Substitutions in a nanobody directed at a Veillonella helix-turn-helix protein

The target is a DNA-binding helix-turn-helix protein from an unclassified Veillonella, or possibly one domain of it.

Target sequence: MGTHLQSMESMPEYEEFCICLGRKIAWVRRCQGLSQKELSKRCGISPSYLAKIEGAKGSLGTSVQVLYLIAKTLQVDVATLVCHDEIDYQRVRMYKIKQRVMGYESNQLH

Starting nanobody, numbered sequentially along the chain: QVQLQESGGGLVQAGGSLRLSCAASGNIFSLPGMGWYRQAPGKEREFVAAILSERSTIYADSVKGRFTISRDNAKNTVYLQMNSLKPEDTAVYYCASESRDYWGQGTQVTVSS

Here is the predicted structure of the unmutated complex.
């Protein structure tokens, strides 16, 4: 694959990346039938911390070590969790648009 | 409610190919994803592959590179293309919703040497 003009236009904002990452982790976890409590226990992290990662609260992100442990527990490559496509980002952007529209309507109502 | 029905199983020679289908009825495509699982005699059910979108697919290590999951939203159907089949792939294959609340009845795949 050429790198001539791999446009940074497709690169998401960090917040969008964190939301996609958290949603991907949750999706893979659910595909394997694991609760947040079960996955966090196997990874050696708190259920609260996993919930923050999956929900991307405050654009938390996480360490490479925690991502590795999550991927290993879920039996996927780390790349599977961090490699997002346009459909993944479209879903995040549509959610953000809906939140802005609802917030705009609230402001208009006083 | 979601109902799932698998088809496409059968007997195939090692090295051959087979395509499984999972037809969904109900509100399945409003959910994040669907997956394939398999259970060989005397073994626990194991994860095979799952799909949320064209590029949001995951595979068990044992099938990576040989199996491809895909979906046709117009038909509410998910497919599992199985290439380079091995006797170890012999199992009953089940499709399931992402929540694992809905399962198909299973389709037998037998790979002979």
């Amino acid at each position: 694959m050429g790198t001539h003009l791999q446009s940074m236009e497709s690169m998401p904002e960090y917040e969008e990346f964190c939301i996609c990452l958290g949603r991907k982790i949750a999706w893979v976890r659910r595909c394997q039938g694991l609760s947040q409590k079960e996955l966090s226990k196997r990874c050696g992290i708190s259920p609260s911390y996993l919930a923050k990662i999956e929900g991307a609260k405050g654009s938390l992100g996480t360490s490479v070590q925690v991502l590795y442990l999550i991927a290993k527990t879920l039996q996927v490559d780390v790349a599977t969790l961090v490699c997002h496509d346009e459909i993944d980002y479209q879903r995040v952007r549509m959610y953000k648009i809906k939140q802005r529209v609802m917030g705009y309507e609230s402001n208009q109502l006083h | 409610q979601v109902q799932l029905q698998e088809s496409g199983g059968g007997l195939v020679q090692a090295g051959g190919s087979l395509r499984l289908s999972c037809a969904a009825s109900g509100n399945i495509f409003s959910l994040p994803g669907m997956g394939w699982y398999r259970q060989a005699p005397g073994k626990e059910r194991e994860f095979v592959a799952a799909i949320l979108s064209e590029r949001s697919t995951i595979y068990a290590d044992s099938v990576k590179g040989r199996f491809t999951i895909s979906r046709d939203n117009a038909k509410n159907t998910v497919y599992l293309q199985m290439n380079s089949l091995k006797p170890e792939d012999t199992a009953v294959y089940y499709c399931a919703s992402e929540s694992r609340d809905y399962w198909g009845q299973g389709t037998q795949v037998t790979v002979s040497s």

Every structure and binding outcome described here comes from prediction rather than measurement.

Applied to the starting binder, L52->M + S56->A is predicted to be neutral for binding, so the parent sequence stands. In CDR2, L52 lies against target W27 and R91, and S56 against W27. Both replacements keep W27 and reach target K24, while M52 meets R91 through a backbone hydrogen bond. The exchanges may roughly cancel.

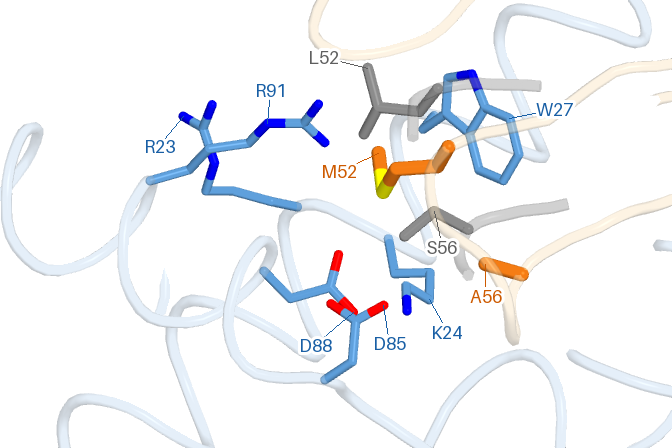
L52->M + S56->A near target K24, W27 and R91, with old side chains in gray, new ones in orange and target residues in blue. Only one of the repeated predictions is pictured each time, with dashes for its possible hydrogen bonds; the text counts only contacts that most of the models share.

Following P32->W + E98->I, the binder is expected to bind more weakly, and the candidate is dropped. In the parent sequence, P32 of CDR1 grazes target R91, while E98 of CDR3 rests on target W27 and forms a salt bridge with R30. The candidate cannot be placed reliably. Either the added bulk or the lost charge could be responsible.

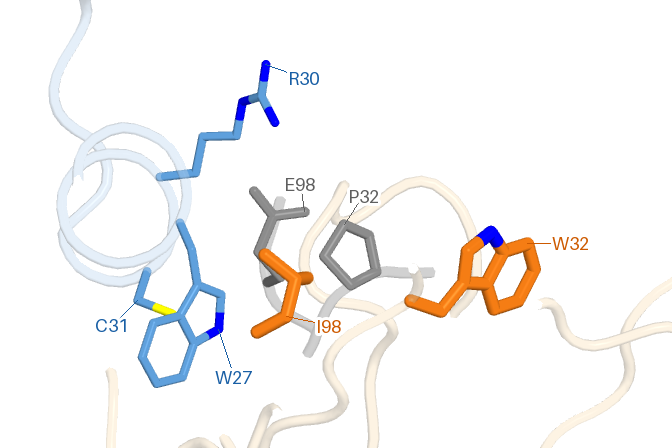
P32->W + E98->I with target W27, R30 and C31.

The binder bearing S56->T + T57->N is modelled to engage the target more tightly than the parent sequence, which it replaces. The pose shifts, moving CDR2 position 56 from target W27 to T80, and N57 gives up the faint contacts T57 had with both. Binder P32 gains target Q90 and M94, and binder L52 gains K24, although binder I58 leaves V76. The benefit may come from this repositioning and belongs to the pair jointly.

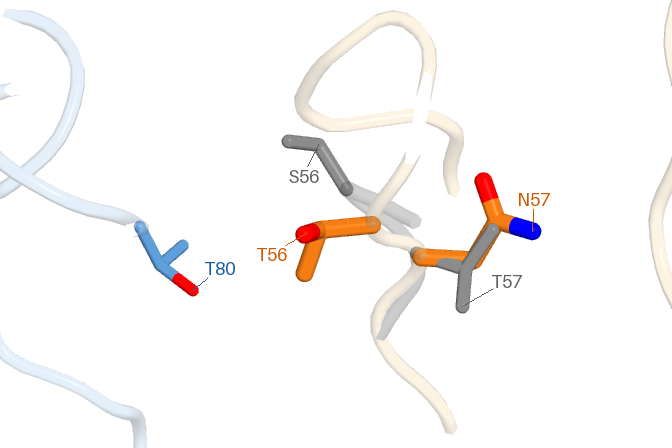
S56->T + T57->N near target T80, with the old binder laid onto the new pose.

With P32->T + R100->E, predicted binding drops, and the pair is discarded. Binder P32 lies against target Q90, R91 and M94, whereas T32 offers just a backbone hydrogen bond to R91. In CDR3, R100 has no stable partner and E100 only brushes target R30. The binder also moves, separating its E54 from target E86 and I87, so lost packing is a plausible cause.

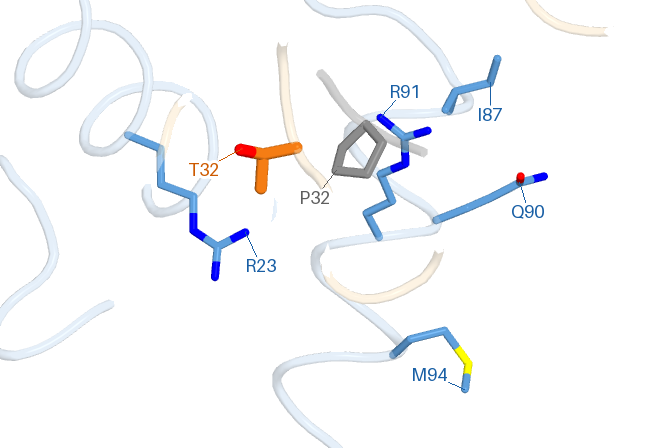
P32->T beside target I87, Q90, R91 and M94.

If F29->Q + T56->I is tested, it is expected to come out behind the parent sequence, which is retained. F29 in CDR1 has no lasting target contact, while T56 rests on target T80. No dependable pose emerges, leaving open whether the cost lies in losing an aromatic ring that may support the loop or in losing the threonine hydroxyl.

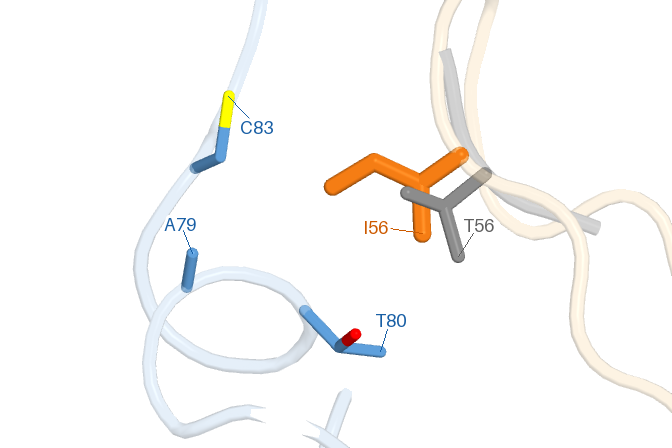
T56->I beside target A79, T80 and C83.

The pair M34->A + I51->L is predicted to be detrimental to binding and is not kept. M34 in CDR1 makes no persistent target contact, and I51 in CDR2 only skims target W27, I87 and R91. The candidate's placement is uncertain. Such residues usually face the nanobody core, so the substitutions may disturb support for the loops.

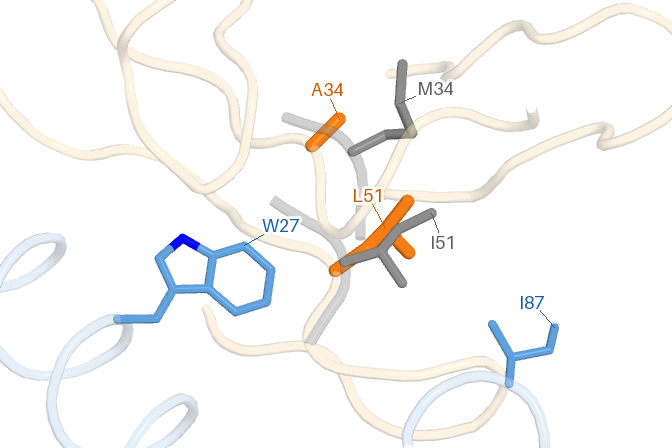
M34->A + I51->L with target W27 and I87.

After S99->N, the binder is computed to bind about as strongly as before, and the parent sequence is unchanged. S99 in CDR3 touches target K98, but N99 finds no regular partner. In the shifted pose, binder P32 loses its packing, while binder T56 and the L31 backbone gain hydrogen bonds to target K24 and R91, respectively, perhaps in compensation.

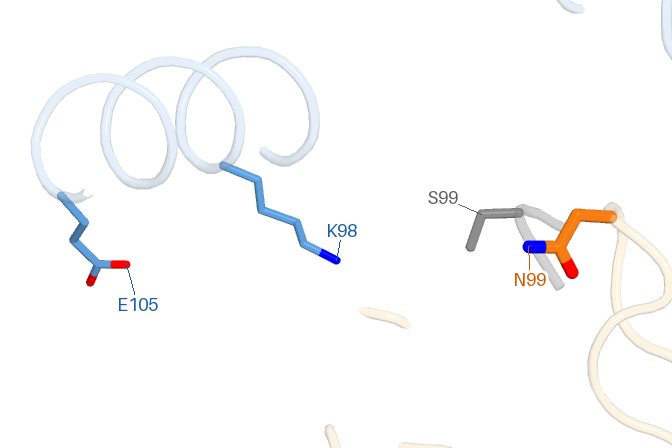
S99->N with target K98 and E105.

The candidate carrying S30->N + E54->D is predicted to engage the target far less tightly than the parent sequence and is set aside. S30 in CDR1 contacts target Q90. E54 in CDR2 lies against target D85 and I87 and hydrogen-bonds to the E86 backbone. The shorter aspartate might lose that reach while still repelling D85, but there is no reliable pose to confirm this, and N30 may contribute.

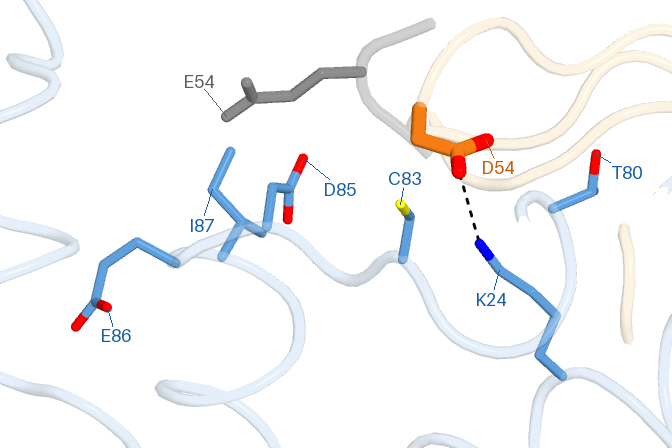
E54->D near target D85, E86 and I87.

When T56->L is tried alone, modelled binding drops sharply, so threonine stays. Binder T56 sits against target T80, whereas the leucine candidate finds no convincing placement. A larger, wholly nonpolar side chain appears to suit this site poorly.

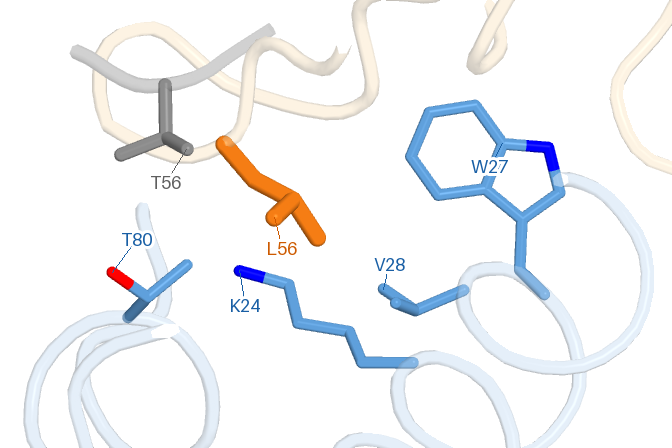
T56->L among target K24, W27, V28 and T80.

Put to the test, S30->I should, by prediction, come out ahead of the parent sequence, and it is carried forward. In CDR1, I30 keeps the serine's contact with target Q90 and adds R91, plausibly because isoleucine fits against the aliphatic stems of these polar residues. The pose adjusts: binder P32 loses its packing, while the L31 backbone, S53 and T56 gain hydrogen bonds to target R91, D88 and K24, respectively.

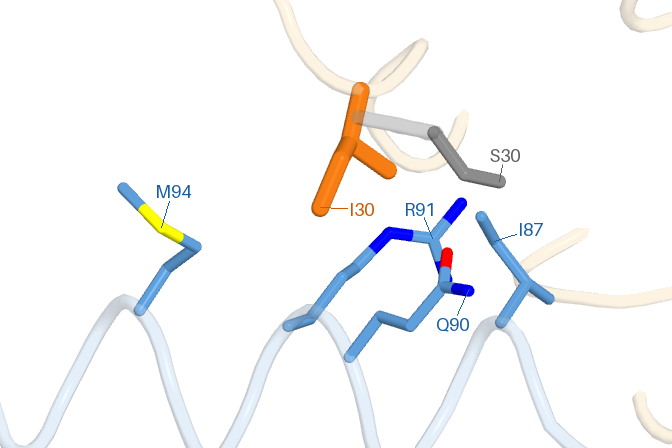
S30->I beside target I87, Q90, R91 and M94.

Applied to this new parent sequence, L31->I + S99->A is predicted to impair binding and is rejected. Binder L31 makes a backbone hydrogen bond to target R91 that I31 lacks, and position 99 has no consistent contact in either form. Isoleucine branches close to the backbone and may alter the shape of CDR1.

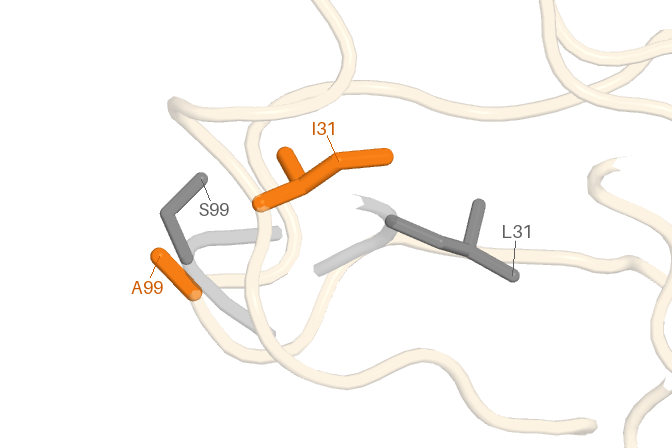
L31->I + S99->A, with the old binder laid onto the new pose.

Following L31->I + N57->T, computed binding is weaker, and neither substitution is retained. Binder position 31 again loses its bond to target R91, and position 57 its marginal contact with T80. Target R91 trades a backbone bond with binder L52 for contacts with P32 and E98. The recurrence casts suspicion on I31, although it is never tried alone.

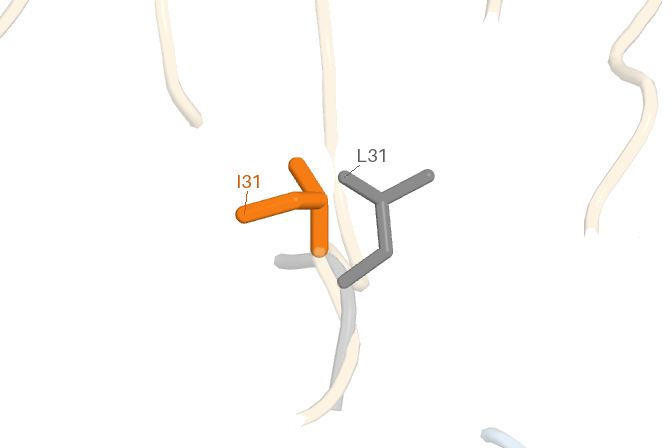
L31->I, with no target residue close enough to be drawn.

The binder bearing P32->Y + S99->A is expected to hold the target more tightly than the parent sequence and takes its place. Y32, like the proline, hardly reaches target R91, but A99 settles against target R30 and C31, where S99 had no stable contact. Framework Y37 gains packing and a hydrogen bond at target C31, and framework F47 meets Q32, although some CDR2 contacts are lost. A small nonpolar residue may let this face sit closer, yet A99 made no such contact alongside I31, so the credit stays with the pair.

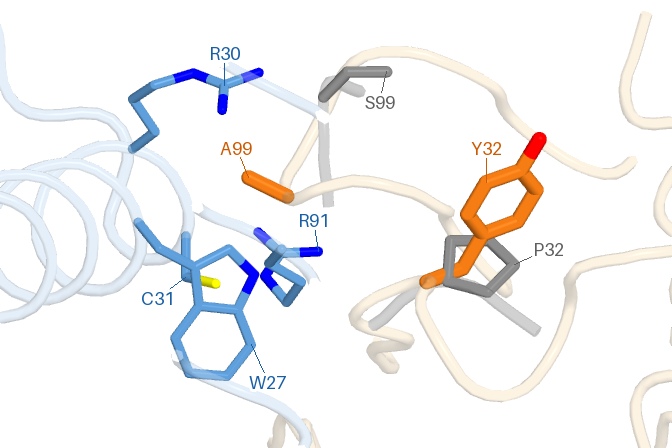
P32->Y + S99->A near target R30, C31 and R91, with the old binder laid onto the new pose.

On trying T56->S, binding falls steeply in the model, and the parent sequence is kept. Binder T56 both hydrogen-bonds to target K24 and packs against it. Serine keeps the bond and adds one to target D88 but loses the packing, as do framework Y37 and F47 at target C31 and Q32. The threonine methyl group may therefore help seat the whole binder.

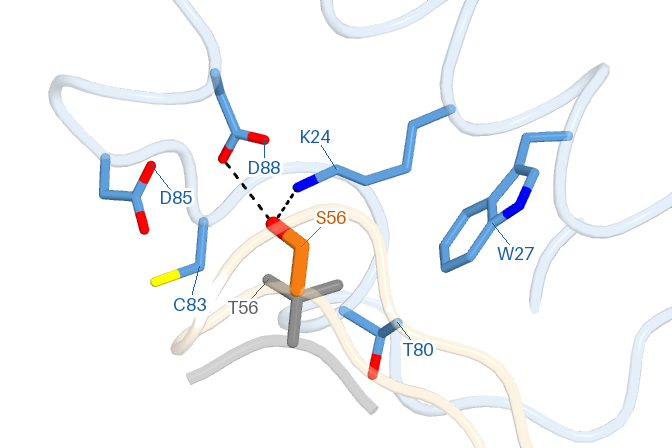
T56->S near target K24, W27 and D88.

If tested, R55->Y is predicted to finish far behind the parent sequence, so it is not adopted. R55 in CDR2 scarcely meets target D85, whereas tyrosine lies across C83, H84 and D85. However, binder Y37 loses its hold on target C31, and binder F47 leaves Q32. The local gain seems to come at the expense of the framework contacts.

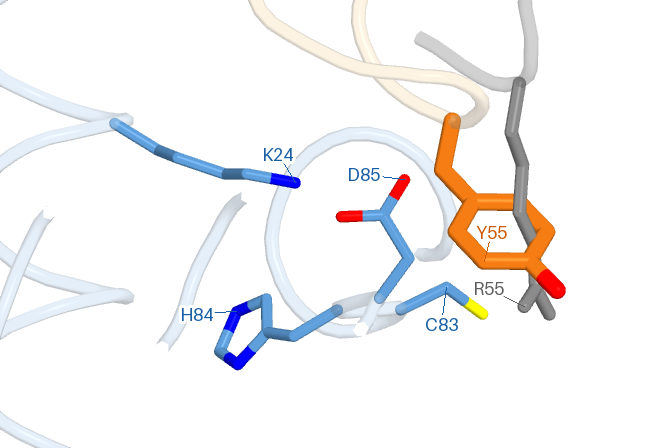
R55->Y beside target C83, H84 and D85.

Introduced into the parent sequence, E98->R is predicted to be highly detrimental to binding and is discarded. Binder E98 forms a salt bridge with target R91 and a backbone hydrogen bond with R30. The candidate has no trustworthy pose, but repulsion from these arginines is a reasonable explanation.

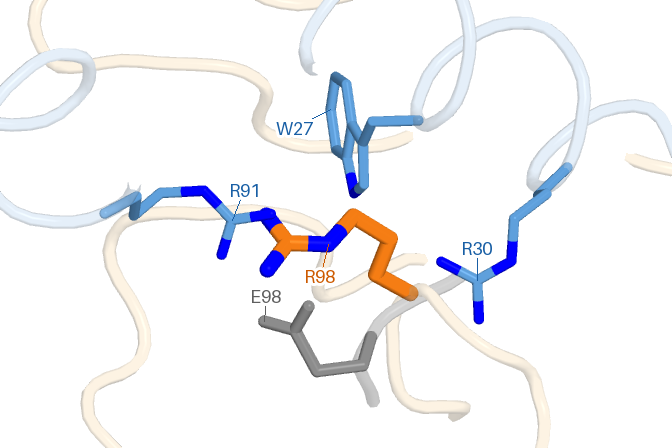
E98->R near target W27, R30 and R91, with the variant laid onto the earlier design's pose.

After E98->G, the binder is modelled to bind more weakly, and glutamate remains. Glycine preserves the backbone bond to target R30 but cannot pair with R91, and contacts rearrange across CDR1 and CDR2. Removing the charge appears less costly than reversing it, though added flexibility may also matter.

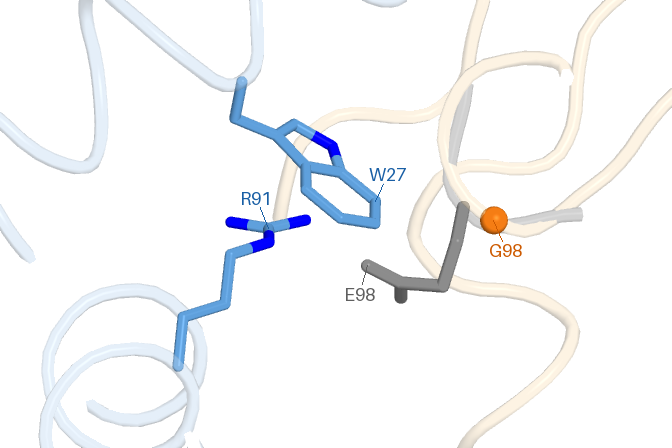
E98->G with target W27 and R91.

The best design overall carries S30->I + P32->Y + S56->T + T57->N + S99->A. It is predicted to bind far better than the starting nanobody, with moderate confidence in the modelled interface.

Final sequence: QVQLQESGGGLVQAGGSLRLSCAASGNIFILYGMGWYRQAPGKEREFVAAILSERTNIYADSVKGRFTISRDNAKNTVYLQMNSLKPEDTAVYYCASEARDYWGQGTQVTVSS

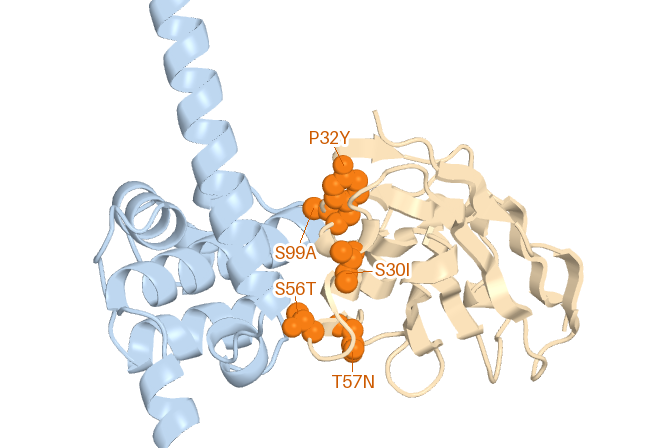
The whole final complex, with the target in pale blue, the binder in pale orange and side chains that differ from the start as orange spheres.

The predictions favor a binder that holds target K24 to G33 and D85 to R91 together. On the first stretch, nonpolar binder A50, L52 and I58 cover target W27 and V28, while aromatic Y37 and F47 meet C31 and Q32. Binder A99, favored together with Y32, fits against target R30 and C31, where binder R100 bonds to the backbone and D101 pairs with the arginine. On the second stretch, aliphatic binder I30, L31 and L52 lie along target I87, Q90 and R91, and binder S53 hydrogen-bonds to D85.

Single substitutions most clearly favor isoleucine at binder position 30, an acidic residue at 98 facing target R91, and threonine at 56, which offers target K24 both a hydroxyl and compact packing. The predictions disfavor leucine or serine at 56, removing or reversing the charge at 98 and, less certainly, isoleucine at 31. They also caution against extra CDR2 contacts, such as those of tyrosine at 55, when these come with a looser framework hold on target C31 and Q32.